The nanobody in this tutorial covers one face of a helix near the N-terminus of pyridoxine/pyridoxamine 5'-phosphate oxidase, along with the edge of a neighbouring strand. On this surface, small alanines and aromatic rings lie among charged side chains. The structures are predicted, and every verdict on binding is computed from them rather than measured.

Target sequence: MTELHARPLLERDADPDPLRQFAAWFEAARAAGLRAPEATALATATPDGTPSVRMVLLKGFDEDGFVFYTGYGSRKALELEANPRAALLLHWDALGRQVRIEGGVTRASREESEAYFRTRPRGSRIGAWASRQSEPIAGRDELERRRDEVERSHADEEVPVPPSWGGYRLAAGHYEFWQHREDRLHDRLAYTRSESGWSMVRLSP

Starting nanobody: QLQLVESGGGLVQAGGSMRLSCAASRNLDLIVMGWHRQAPGKQRELVAKIYKEDTYYADSVKGRFTISRDNTKNTVYLQMNSLKVEDTAVYYCAAHDMKLGIDYWGQGTQVTVSS

This is the structural model for those sequences.
Amino acid sequence: MTELHARPLLERDADPDPLRQFAAWFEAARAAGLRAPEATALATATPDGTPSVRMVLLKGFDEDGFVFYTGYGSRKALELEANPRAALLLHWDALGRQVRIEGGVTRASREESEAYFRTRPRGSRIGAWASRQSEPIAGRDELERRRDEVERSHADEEVPVPPSWGGYRLAAGHYEFWQHREDRLHDRLAYTRSESGWSMVRLSP
Amino acid sequence: QLQLVESGGGLVQAGGSMRLSCAASRNLDLIVMGWHRQAPGKQRELVAKIYKEDTYYADSVKGRFTISRDNTKNTVYLQMNSLKVEDTAVYYCAAHDMKLGIDYWGQGTQVTVSS
């Protein structure tokens, strides 16, 4: 597969605000037609340091953080409640790009979670009730039976947001922007939050 | 809660020029602005979009159309030059709000290019 040609990532061209730098790269990925540019690996860990990782979908971002939605009983959520720190990795392979984001995590408000939930297709809203994410289940037939039960319980009615479902917001304290270059001499620019904003340094590849 | 209001459409002769405007109800931070069009009996298609200095154009309009933005007025423009009859369509302003992951659409403005 031929890699798309992308611009070098130079300090003088990079936005001093990493959120704006991220937004520019996110739009570039969307404009290039990548499938699911919002797909993000989320790394979490127990308080004693046992890690786990899985894909989530990034649903929005601003200066207050990066938002994803999940079941609050899932493994990722249990880890975040016990150890509210996480890392995100976005990989835009066709552009030769990666972004790492690290920070502390808090829950999104119920109002925010309800507003987002209402935008989802009805089938997805039913699924959120039917599945206790990460919990063992006897098989697919049992999952489909639960879905059917939830559908019957809300026939011809709006499906409300489950109390056990909602958003998390990662407040970024660190970013790394990674751009593939020839001879493994990749551009790596790291931003760390400081008292006066953000400090940026180049890292060796 | 982002409202988009298009203006500037109308009738123009082939070879002529026209400028469309789209005013947004708030600032354009973390918002990708763009224009789509839909001719009778056809699917809506992307014409151009802009985020900060970065622009994208459909092949059918490259070199003839220019998208620009004025952040002080929260407004995006589409300058359409060398217009062809094939450019006749309803033109829609569109916004992608990265804060919420939501797309917004204007009501559309008719552009008619006569021969």

Numbering runs sequentially along each chain, with no antibody scheme. Every swap is in the binder, and each mutant is built on and compared with the baseline, the best design so far.

What happens with Leu30→Ile in CDR1 plus Asp54→Asn in CDR2, where the leucine rests against target Asp62 and the aspartate forms a salt bridge with target Arg7?

Result: A large predicted loss, with no reliable placement on the target. Asparagine gives up the charge and isoleucine branches closer to the backbone, so either swap could be responsible.

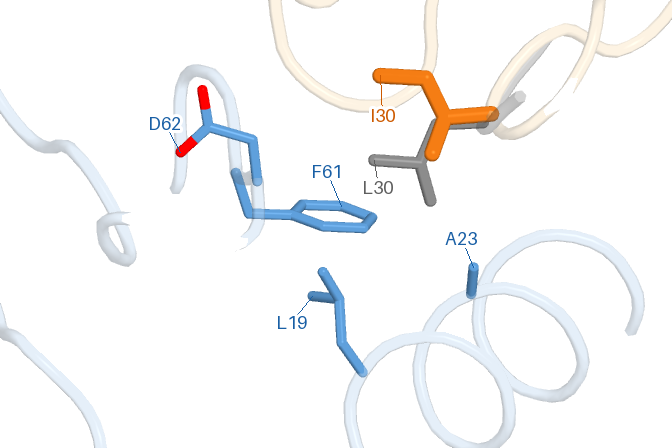
Leu30→Ile laid onto the baseline pose, with the old side chain gray, the new one orange and target Leu19, Ala23, Phe61 and Asp62 blue. Each close-up shows one of several predicted models, with close polar atoms joined by dashes; the text goes by what most predictions agree on, which may be fewer bonds.

How does Tyr51→Val fare, given that this CDR2 tyrosine lies across Ala23, Ala24 and Glu27 of the target helix?

Result: The predicted loss is large, and the binding pose becomes uncertain. Valine is probably too short to cover the flat patch that the alanines offer a ring.

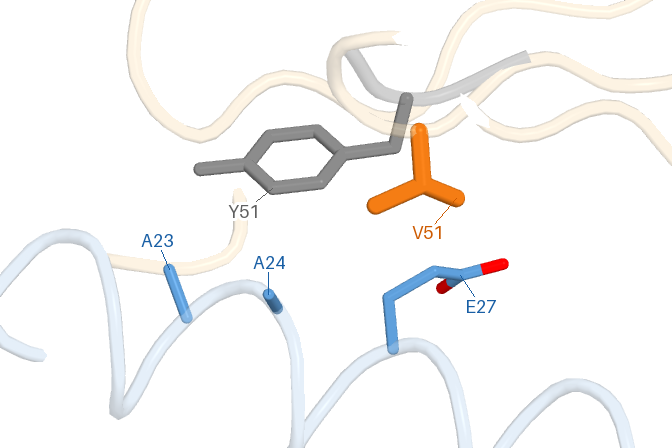
Tyr51→Val laid onto the baseline pose beside target Ala23, Ala24 and Glu27.

Binder Lys52, in CDR2, forms a salt bridge with target Asp15 and sits near the positive target Arg20. What does Lys52→Gln do?

Result: It brings a predicted gain and joins the baseline. Glutamine loses the salt bridge and only grazes target Arg20, which suggests that relief from repulsion outweighs the lost pairing.

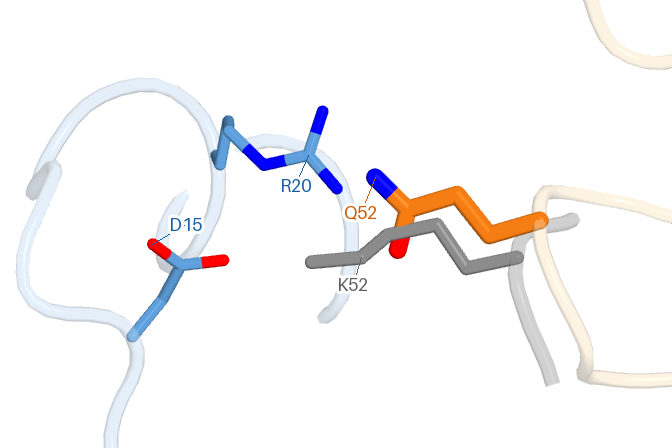
Lys52→Gln with target Asp15 and Arg20.

What follows from Val32→Asn in CDR1 with Ile102→His in CDR3, when the valine leans on target Glu27 and the isoleucine just brushes target Thr119?

Result: This mutant shows a large predicted loss and has no dependable pose. Asparagine may fit poorly against the helix, but its effect cannot be separated from the histidine's.

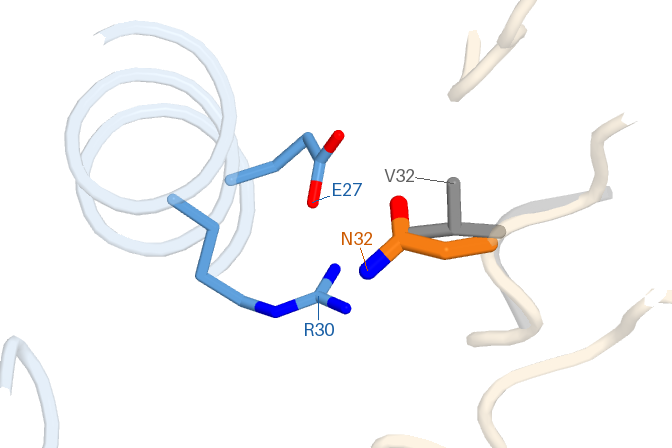
Val32→Asn laid onto the baseline pose near target Glu27 and Arg30.

Binder Met98, in CDR3, nestles among target Ala23, Phe26, Glu27 and Phe61, with a backbone-to-backbone hydrogen bond to that Phe61. How does Met98→Leu compare?

Result: A large predicted loss follows, leaving the complex poorly defined. Both residues are hydrophobic, so shape is the likely issue: leucine's shorter, forked side chain may not reach as far into the site.

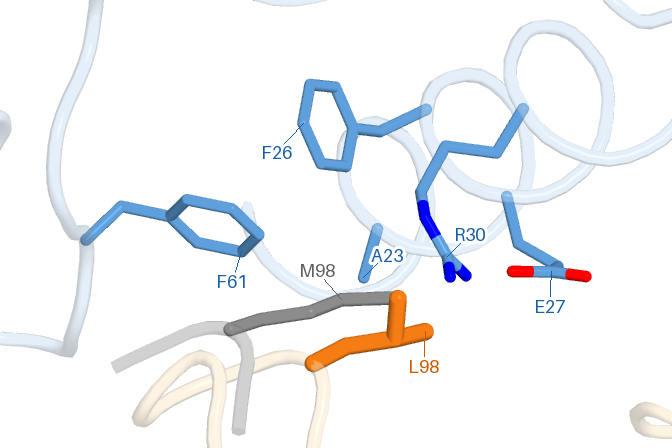
Met98→Leu among target Ala23, Phe26, Glu27, Arg30 and Phe61.

What about Val32→Gln alone, at the CDR1 position that meets target Glu27?

Result: The model gives a large predicted loss and cannot place the binder with confidence. Space beside the helix may be too tight for the longer side chain.

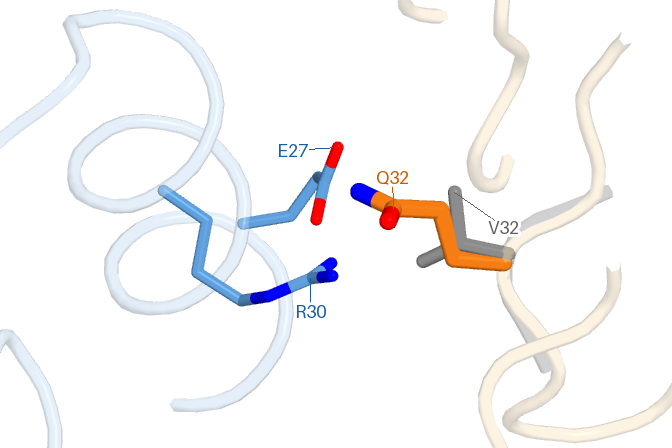
Val32→Gln laid onto the baseline pose near target Glu27 and Arg30.

Binder Met98 touches target Phe26 and Phe61, while binder Lys99 contacts target Asp62 and hydrogen-bonds to the strand's backbone. What comes of Met98→Lys with Lys99→Trp?

Result: Together they cause a large predicted loss, and no convincing pose emerges. A charge among aromatic rings is plausibly costly, though the bulky tryptophan could be enough by itself.

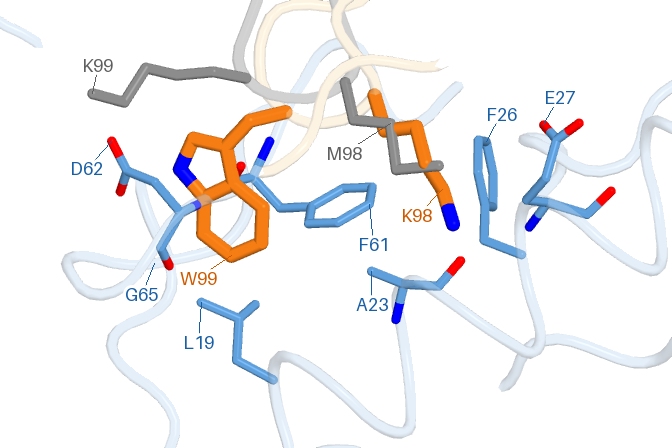
Met98→Lys and Lys99→Trp laid onto the baseline pose, with target residues including Phe26, Phe61 and Asp62.

In CDR2, binder Lys49 forms a salt bridge with target Glu27, touches target Ala31 and lies near the like charge of target Arg30. What does reversing its charge with Lys49→Glu do?

Result: The reversal means a large predicted loss, without a trustworthy pose. Repulsion from target Glu27 probably outweighs any attraction to the arginine.

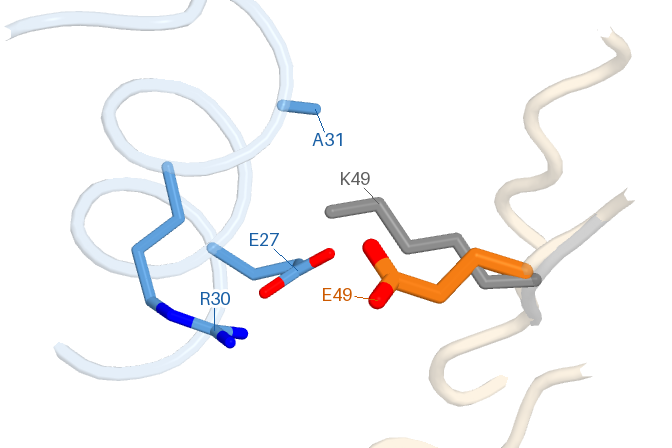
Lys49→Glu laid onto the baseline pose beside target Glu27, Arg30 and Ala31.

How does CDR3 take Met98→Tyr with Leu100→Tyr, where the methionine sits between the target's helix and strand and the leucine skims target Lys59 and Gly60?

Result: The pair yields a large predicted loss and an unsettled binding mode. A hydroxyl at position 98 may disturb the fit, but neither swap is isolated.

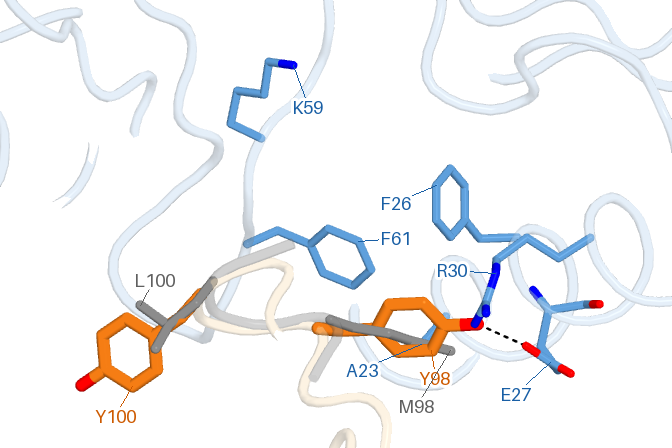
Met98→Tyr and Leu100→Tyr with target residues including Phe26, Lys59 and Phe61.

Binder Val32 and Met98 both touch target Glu27, and the methionine also meets target Ala23, Phe26 and Phe61. Where does Val32→Ser with Met98→Phe lead?

Result: To a predicted gain, and both swaps carry forward. Serine hydrogen-bonds to target Glu27, while phenylalanine keeps the methionine's contacts, including the backbone bond. Elsewhere, binder Asp103 gains a salt bridge with target Arg30, and binder Lys49 leaves target Ala31. A small hydroxyl-bearing residue by a carboxylate and a nonpolar ring among rings both make chemical sense, so neither earns sole credit.

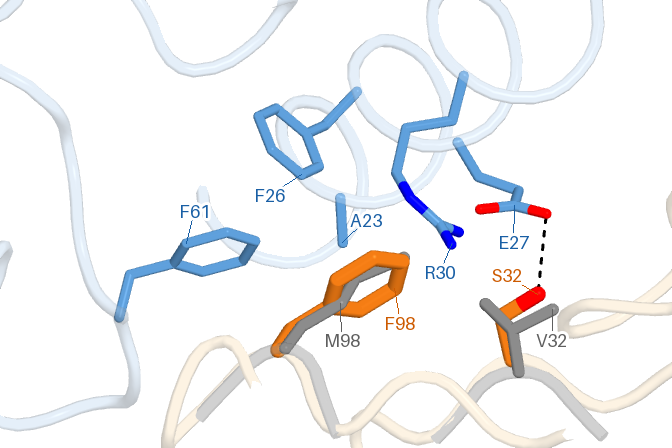
Val32→Ser and Met98→Phe with target Ala23, Phe26, Glu27, Arg30 and Phe61.

What if Phe98→His changes the ring that now touches target Ala23, Phe26, Glu27 and Phe61?

Result: There is a predicted loss. Histidine keeps the backbone bond and adds a hydrogen bond to target Glu27, but no longer reaches target Ala23. The site seems to value nonpolar surface over an extra polar link.

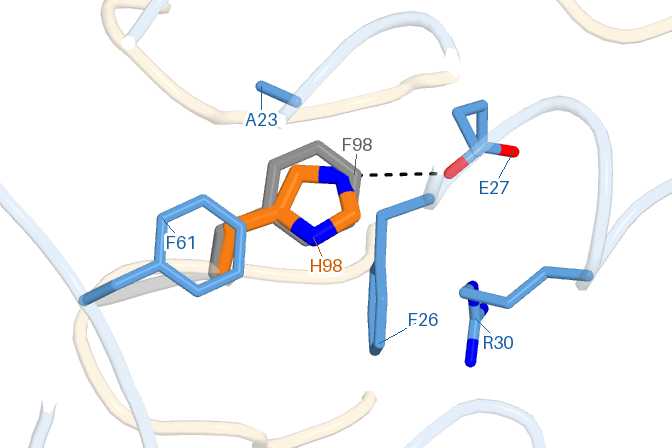
Phe98→His among target Ala23, Phe26, Glu27, Arg30 and Phe61.

Binder Gln52 makes only glancing contact with target Arg20 and Ala24. What is the effect of Gln52→Glu?

Result: Predicted binding is essentially unchanged, so the baseline keeps glutamine. Glutamate forms a salt bridge with target Arg20, but the cost of shedding water may cancel the benefit.

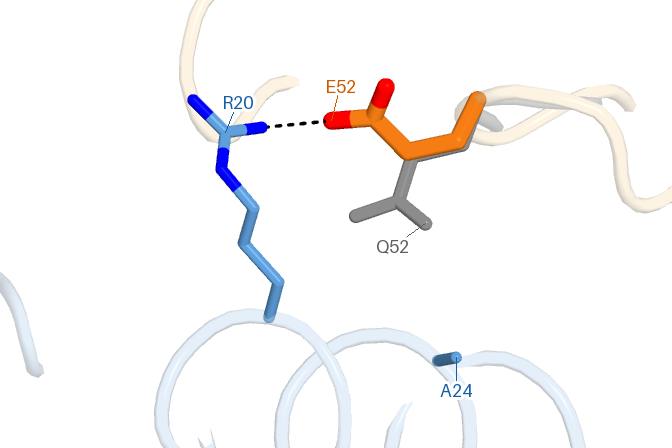
Gln52→Glu with target Arg20 and Ala24.

How does Lys99→Trp fare alone, when the baseline's lysine lies against target Asp62 and forms a salt bridge with it?

Result: It produces a large predicted loss, and the pose is no longer reliable. Tryptophan cannot pair charges with the aspartate, and its bulk may unsettle CDR3 along the strand.

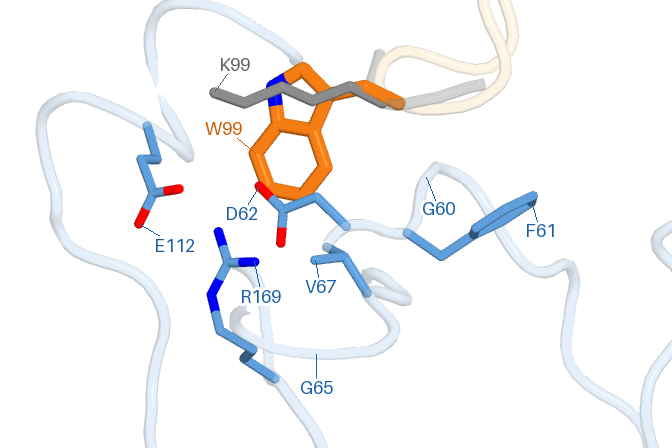
Lys99→Trp with target residues including Gly60, Phe61 and Asp62.

What does Tyr51→Phe do by removing the hydroxyl from the ring over target Ala23, Ala24 and Glu27?

Result: A predicted gain makes this mutant the baseline. The ring keeps its contacts, binder Gln52 settles against target Arg20 and hydrogen-bonds to its backbone, and binder Glu53 forms a salt bridge with the same arginine. In exchange, binder Ser32 fits less closely against target Glu27, binder Phe98 leaves target Ala23, and binder Asp103 loses its bridge to target Arg30. Dropping the hydroxyl may let CDR2 sit better on the helix.

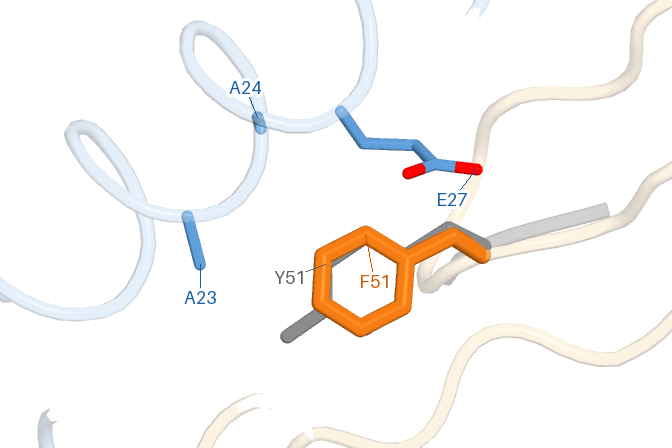
Tyr51→Phe over target Ala23, Ala24 and Glu27.

Binder His96, in CDR3, rests on target Arg30. What happens with His96→Trp?

Result: The predicted loss is large, although tryptophan still meets the arginine. Binder Asp29 replaces binder Glu53 as the salt-bridge partner of target Arg20, and binder Leu30 loses touch with target Phe61. The larger ring may shift the binder, but the contacts do not explain so steep a drop.

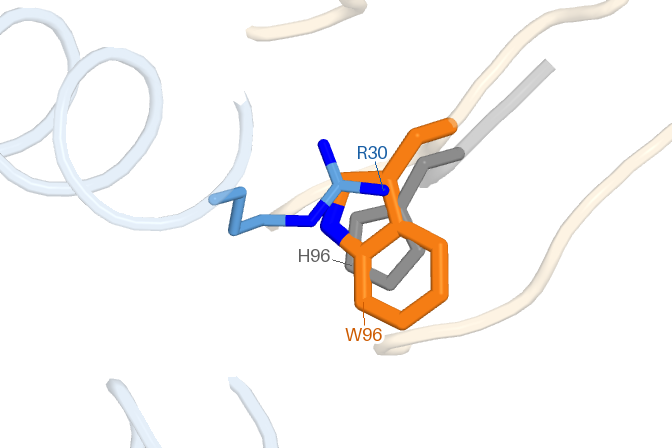
His96→Trp beside target Arg30.

How does Gln52→Arg compare, now that the glutamine lies against target Arg20 and bonds to its backbone?

Result: Arginine brings a predicted loss. It bridges to target Asp15, as the starting lysine does, but puts positive charge beside target Arg20, which loses its bridge to binder Glu53. Binder Leu30 and Phe98 also lose some contact, while binder Ser32 regains some. Repulsion is again the likely cost.

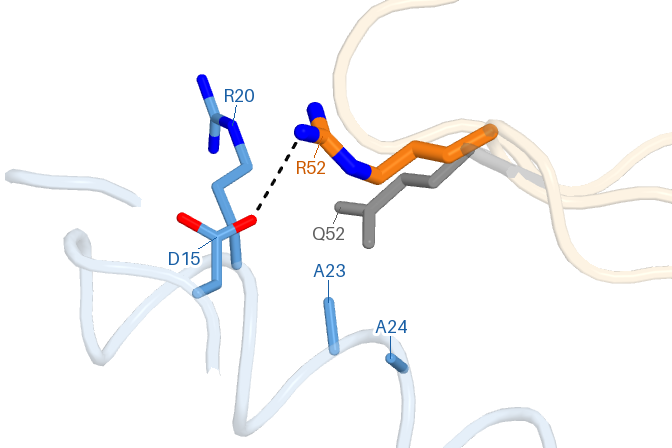
Gln52→Arg with target Asp15, Arg20, Ala23 and Ala24.

What comes of Gln52→Asp with Phe98→Tyr, where the glutamine engages target Arg20 and the phenylalanine touches target Phe26, Glu27, Arg30 and Phe61?

Result: A large predicted loss, despite new polar contacts. Binder Asp52 and Asp29 bridge to target Arg20 in place of binder Glu53, and the tyrosine hydrogen-bonds to target Glu27 and Arg30. Its hydroxyl may be unwelcome in a largely nonpolar site, though the aspartate could also contribute.

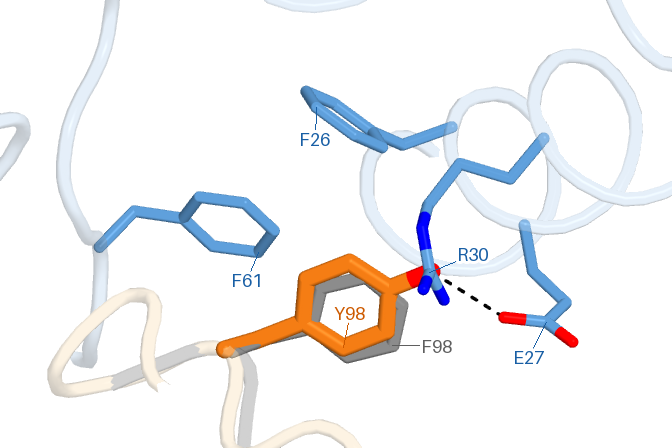
Phe98→Tyr among target Phe26, Glu27, Arg30 and Phe61.

The best design carries Val32→Ser, Tyr51→Phe, Lys52→Gln and Met98→Phe, a large predicted gain over the start.

Final nanobody: QLQLVESGGGLVQAGGSMRLSCAASRNLDLISMGWHRQAPGKQRELVAKIFQEDTYYADSVKGRFTISRDNTKNTVYLQMNSLKVEDTAVYYCAAHDFKLGIDYWGQGTQVTVSS

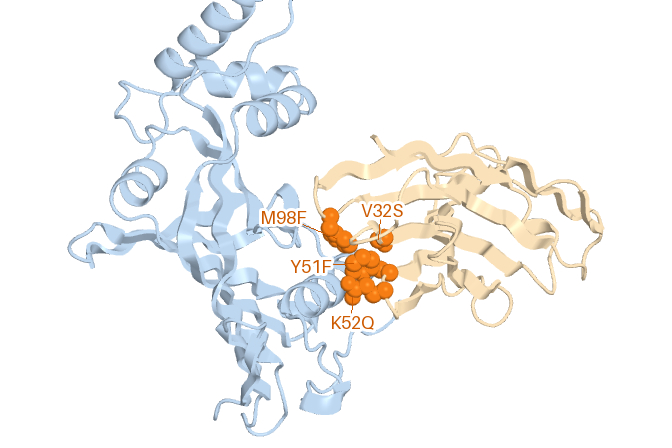
The whole final complex, with the target pale blue, the binder pale orange and the side chains that differ from the start as orange spheres.

Against this target, the predictions favor nonpolar rings at binder positions 51 and 98, the first lying over target Ala23 and Ala24 and the second meeting target Phe26 and Phe61. Beside target Glu27, they favor a positive binder Lys49 and a small residue such as serine at binder position 32. Near target Arg20, binder position 52 does best without positive charge, with glutamine and glutamate about level where compared.

Along the target strand, the favored model has binder Leu30 and Lys99 against target Asp62, and backbone hydrogen bonds from binder Phe98 and Gly101 to target Phe61 and Lys59, respectively. On the helix, binder His96 meets target Arg30, and binder Tyr56 covers target Glu27, Ala28 and Ala31.

In the binder, the predictions disfavor glutamine at 32, negative charge at 49, valine at 51, tryptophan at 96 or 99, and leucine or histidine at 98. Tyrosine at 98 is suspect too, though it appears only in paired swaps. An added hydrogen bond or salt bridge does not by itself improve predicted binding here, and the fit of each side chain appears to matter at least as much.